The starting design was a 75-residue helical minibinder that lay against a replication protein from Helicobacter pylori, using its second helix and the loop preceding it.

Target sequence: MPNSTEKTAKKELGRTRSYAIIIYPDSANNEWLDILERTCIPCAISPLHDKDLEKDGTPKKPHYHVLFKFENKKSLKQIFEICELLGAPKYAETIQHIKGYYDYLTHKHNPQKAQYSETEIIHLNGFDIDEYKSLRELQAEDRQTLKDIQKFIKKTDLELYSDLLDYCMEHNDKWYELLTTKYTYVMRSYMKSRSYGKIRLSTK

Starting binder sequence: NLTPEQQALVDEIDAIAARLRELHREKSGIDLPDGENMTAQQQLENFDYSRPGLENDPEYQAALARMRELVEELQ

In the binder's loop, D31, D34 and E36 formed salt bridges with target K61, K60 and K113, respectively, while P33 and M38 rested against target Y91. From the second helix, N46 hydrogen-bonded to the backbone of target A92, Q41 and E45 lay against target L13, and Y49 covered target L76, K77 and F80. All structures and binding effects were computed, and none has been tested by experiment. Each variant was compared with the parent sequence, meaning the best binder design up to that point.

## Variant 1

The substitutions E26->K, E36->G and A40->Y together made predicted binding far weaker. Of the original residues, only E36 in the loop had steady contacts, a hydrogen bond to target Y104 and a salt bridge to target K113. Glycine has no side chain to supply either, but the variant could not be placed reliably, and the substitutions' effects were not separable.

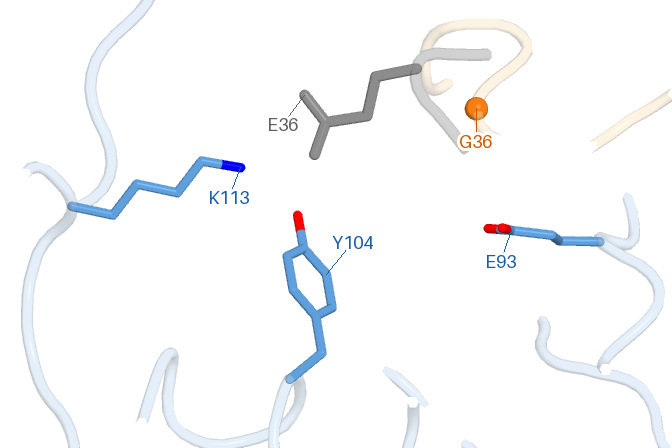
E36->G near target E93, Y104 and K113, with the old side chain in gray, the new residue in orange and target residues in blue. Each close-up shows one of several predicted models, with close polar atoms joined by dashes; the text counts only contacts that most of the models share.

## Variant 2

With just E36->G and A40->Y, the binder again underperformed greatly in silico and had no dependable binding mode. The charge reversal at position 26, in the first helix, was therefore not required for the loss.

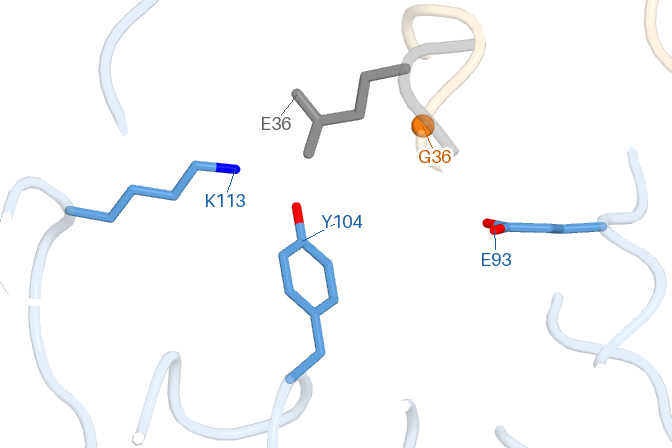
E36->G beside target E93, Y104 and K113.

## Variant 3

Combining D31->Y, G35->I and N46->F produced a large predicted loss, with no trustworthy complex. Tyrosine removed the charge that had paired with target K61, isoleucine added bulk where the loop had only grazed target Y91, and phenylalanine lacked the amide suited to bonding with the backbone of target A92. Any of these could have contributed.

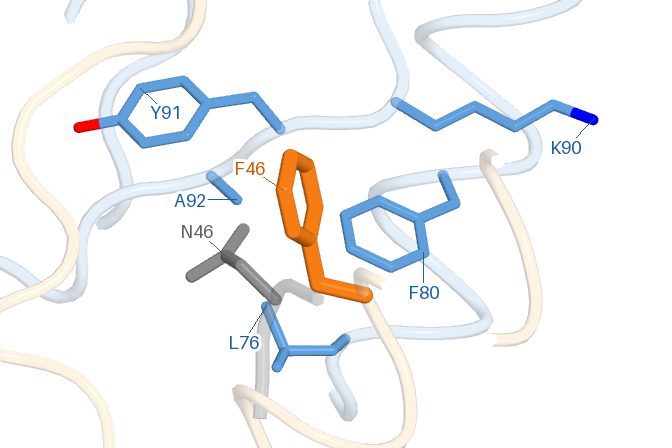
N46->F among target L76, F80, K90, Y91 and A92.

## Variant 4

V10->A and D48->E left predicted binding essentially unchanged and were not retained. Neither position, in the first and second helices respectively, touched the target consistently before or after. Binder Q41 lost its contact with target L13 at no apparent cost.

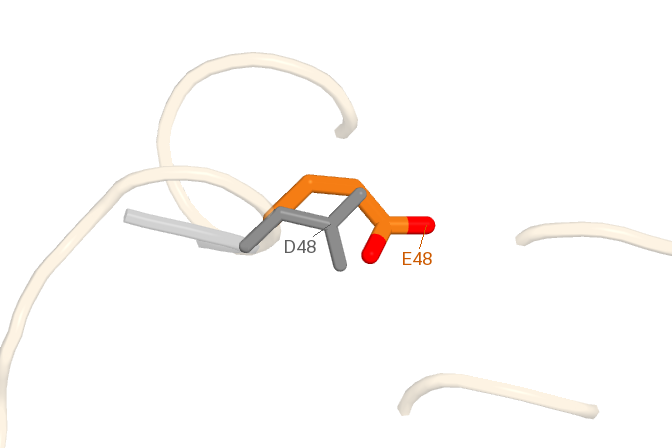
D48->E, with no target residue near enough to be drawn.

## Variant 5

Pairing V10->A with E36->G was far inferior by the score, and the binder's placement became uncertain. Since V10->A had been tolerated in variant 4, the likely cause was E36->G, through lost contacts with target Y104 and K113 or a more flexible loop.

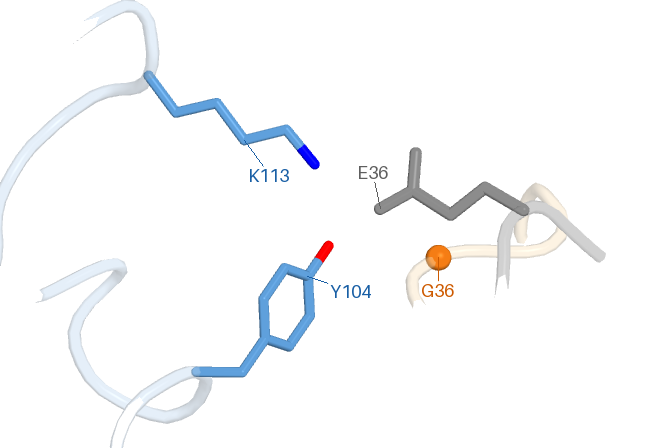
E36->G with target Y104 and K113.

## Variant 6

The variant carrying Q41->E, D48->E and R51->N outperformed the starting design in silico and became the parent sequence. Binder E41 only brushed target L13, against which the glutamine had packed, and positions 48 and 51 still made no steady contact. Elsewhere, binder E45 gained a hydrogen bond to the backbone of target G14. That bond may have helped, as may a more negative charge facing a lysine-rich site, but no single substitution could be credited.

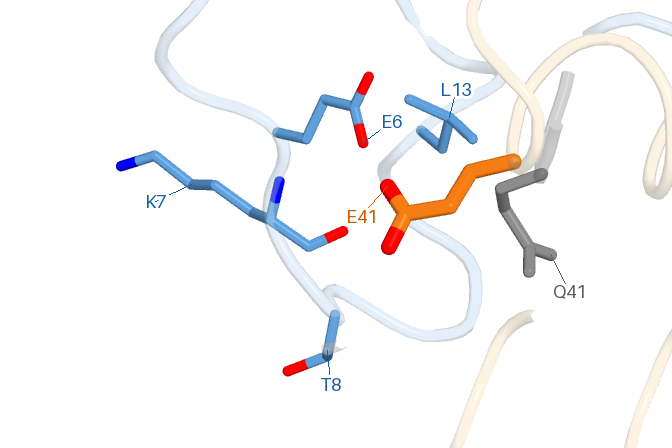
Q41->E near target E6, K7, T8 and L13.

## Variant 7

Adding E26->K and A40->Y was predicted to boost binding, and both were carried forward. Neither helical position engaged the target before or after, so direct contacts did not explain the gain. The binder's loop contacts shifted, however: I30 and L32 settled against target P89, and P33 reached target Y24. Meanwhile, binder L32, D34 and E36 lost their respective contacts with target Y91, K60 and Y104. The result further implicated E36->G in variants 1 and 2, although the parent sequence differed.

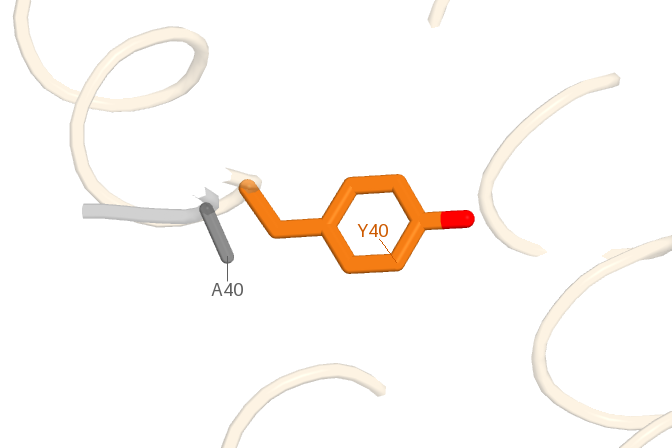
A40->Y, with no target residue within drawing range.

## Variant 8

The neighboring loop substitutions N37->P and M38->D were predicted to diminish binding sharply, leaving no credible pose. In the parent sequence, N37 hydrogen-bonded to target Y104, and M38 lay across target Y91, A92 and E93. Proline removed the amide and restricted the backbone, while aspartate would have put a short, charged group beside the target's acidic E93. Either could have disrupted the loop's fit.

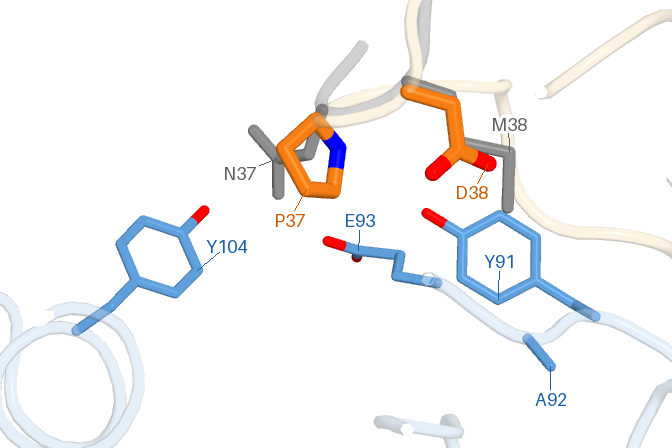
M38->D and N37->P laid onto the parent's pose, with target Y91, A92, E93 and Y104.

## Variant 9

With N37->Y and S50->T, predicted binding was much weaker, and the bound arrangement was unresolved. Tyrosine may have been too large to preserve the hydrogen bond to target Y104. Binder S50 had fitted against target F80 and K90, bonding to the latter through backbone, so threonine's extra methyl group may also have caused crowding.

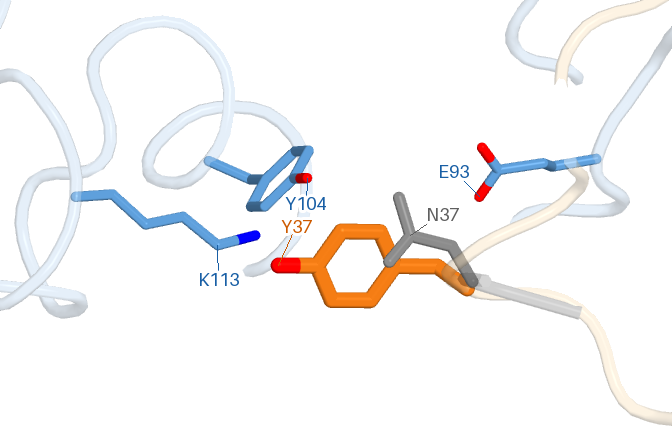
N37->Y superimposed on the parent's pose, near target E93, Y104 and K113.

## Variant 10

I30->V with E45->V gave a large predicted loss. Binder V30 kept the contact with target P89, whereas V45 met target L76 instead of L13. The loop regained several contacts of the starting design, but binder L32, P33 and N46 parted from target P89, Y24 and F80, respectively. The shorter, branched side chains may thus have altered how the whole interface was seated.

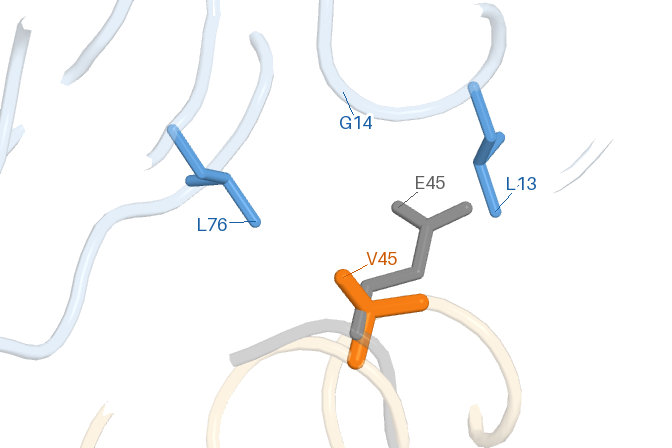
E45->V with target L13, G14 and L76.

## Variant 11

The pair E45->Q and Y49->F was far inferior to the parent sequence by the score and yielded no reliable complex. Binder E45 had rested on target L13, and Y49 on target L76 and F80. Both replacements largely preserved shape, so packing did not readily explain the result; the lost charge or hydroxyl group may have mattered.

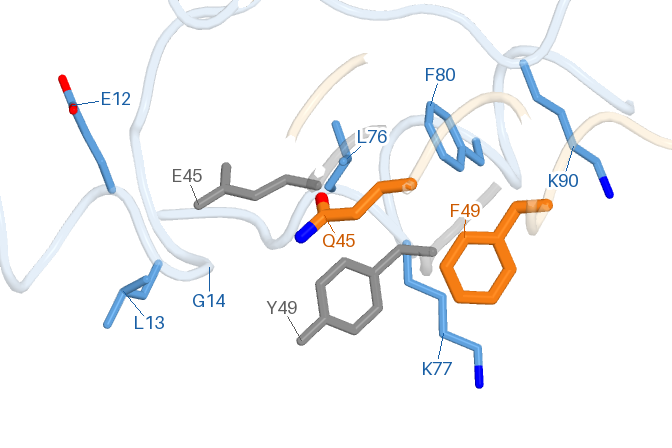
E45->Q and Y49->F near target L13, G14, L76, K77 and F80.

## Variant 12

A binder with D34->N and E45->T underperformed markedly in silico and could not be positioned with confidence. Neutralizing binder D34 might have eased repulsion from target E54. Any such benefit was apparently outweighed, perhaps by the loss of negative charge near the target's lysines or by threonine's shorter reach toward target L13.

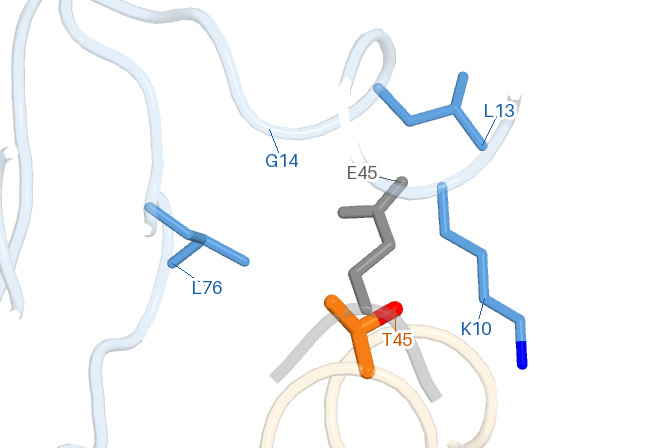
E45->T beside target K10, L13, G14 and L76.

## Variant 13

E36->G, N37->F and N46->W were together predicted to diminish binding greatly, and no convincing pose emerged. The original residues had supplied a salt bridge to target K60 and hydrogen bonds to target Y104 and A92. Because E36->G had already accompanied large losses, the effect of the aromatic substitutions could not be judged separately.

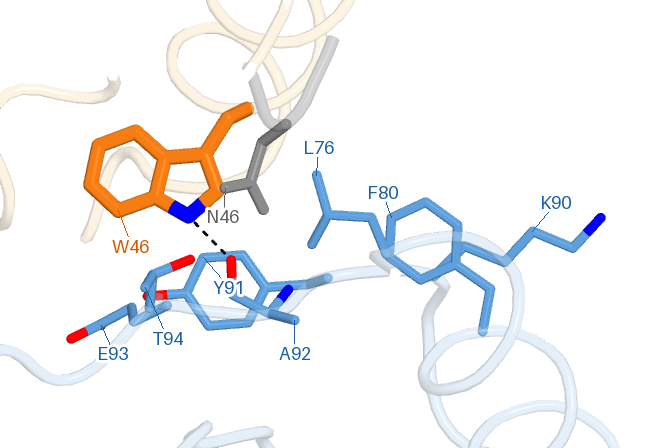
N46->W among target L76, F80, Y91 and A92.

## Variant 14

After the loop substitutions I30->P, D34->G and M38->I, predicted binding was far weaker and the docking uncertain. Binder I30 had leaned on target P89, D34 had sat near target E54, and M38 had spanned target Y91 to E93. Proline and glycine may have reshaped the loop, and branched isoleucine may have fitted less well than flexible methionine.

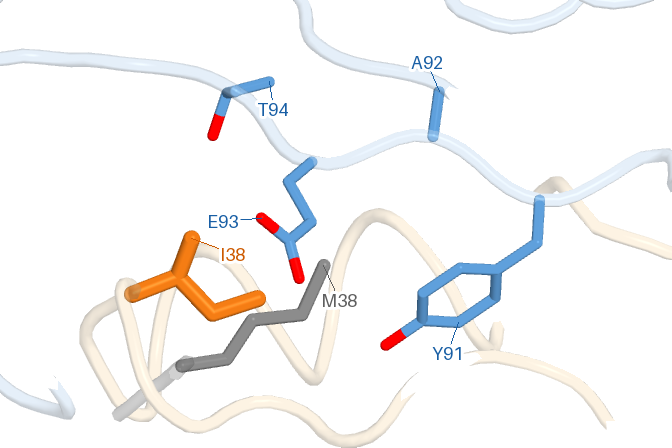
M38->I against target Y91, A92, E93 and T94.

## Variant 15

In the second helix, Q42->H, N46->M and Y49->V brought a large predicted loss, without a well-defined complex. Binder Q42 had only skimmed target T94, making the other substitutions likelier causes. Methionine could not replace an amide bonding to the backbone of target A92, and valine offered much less surface than tyrosine to target L76 and F80.

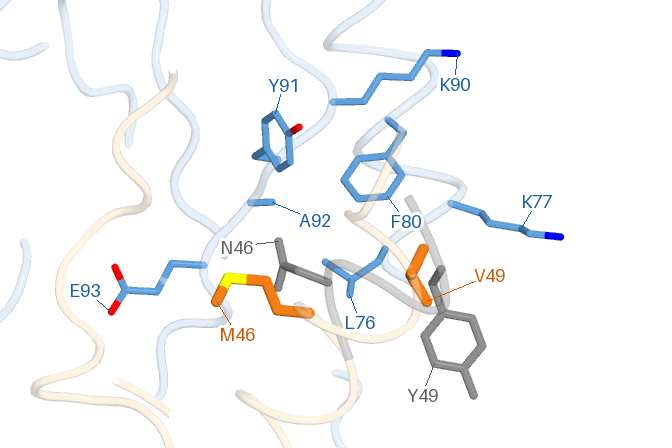
Y49->V and N46->M with target L76, K77, F80, Y91 and A92.

## Variant 16

The combination of E36->G, N37->S and N46->I was much inferior by the score, and its placement was doubtful. Serine may have fallen short of target Y104, and isoleucine offered no polar group to the backbone of target A92, but E36->G alone might have accounted for the result.

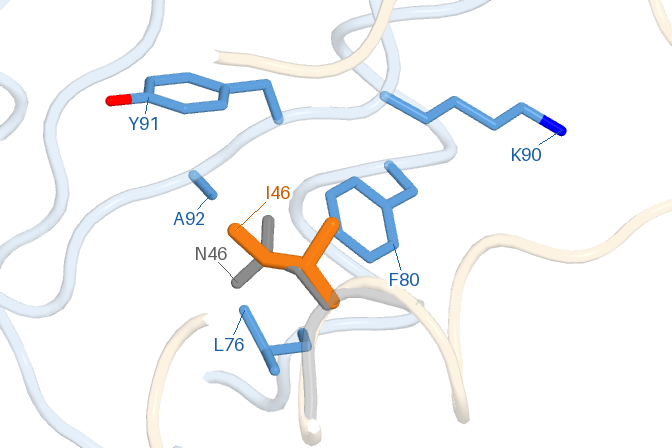
N46->I laid onto the parent's pose, with target L76, F80, K90, Y91 and A92.

## The resulting design

Variant 7 was the best overall, with far stronger predicted binding than the starting design. It carried E26->K, A40->Y, Q41->E, D48->E and R51->N.

Final binder sequence: NLTPEQQALVDEIDAIAARLRELHRKKSGIDLPDGENMTYEQQLENFEYSNPGLENDPEYQAALARMRELVEELQ

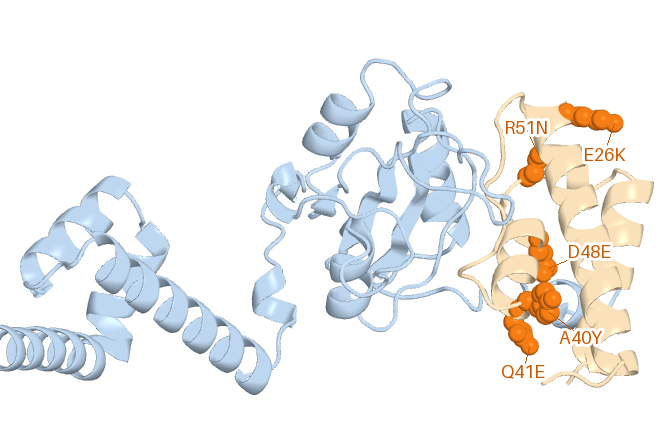
The final complex, with the target in pale blue, the binder in pale orange and side chains that differ from the start as orange spheres.

The predicted gains came from substitutions at the margins of the interface or outside it. Among these, only binder E48 made a steady contact in the final model, packing and forming a salt bridge with target K10, which also lay near the like-charged binder R68.

In the binder's loop, the predictions favored acidic residues at 31 and 36 for target K61 and K60, and asparagine at 37 for target Y104. They also favored nonpolar I30, L32 and P33 around target P89, with methionine at 38 across target Y91 to E93. In the second helix, they favored glutamate at 45 beside target L13, asparagine at 46 for the backbone of target A92, tyrosine at 49 over target L76 and F80, and a small serine at 50 against target F80 and K90.

Because the substitutions came in groups, these preferences remained inferences, and those at 32 and 33 rested on contacts alone. The predictions argued most consistently against glycine at binder position 36, and every variant that replaced binder I30, D34, N37, M38, E45, N46 or Y49 also showed a large predicted loss.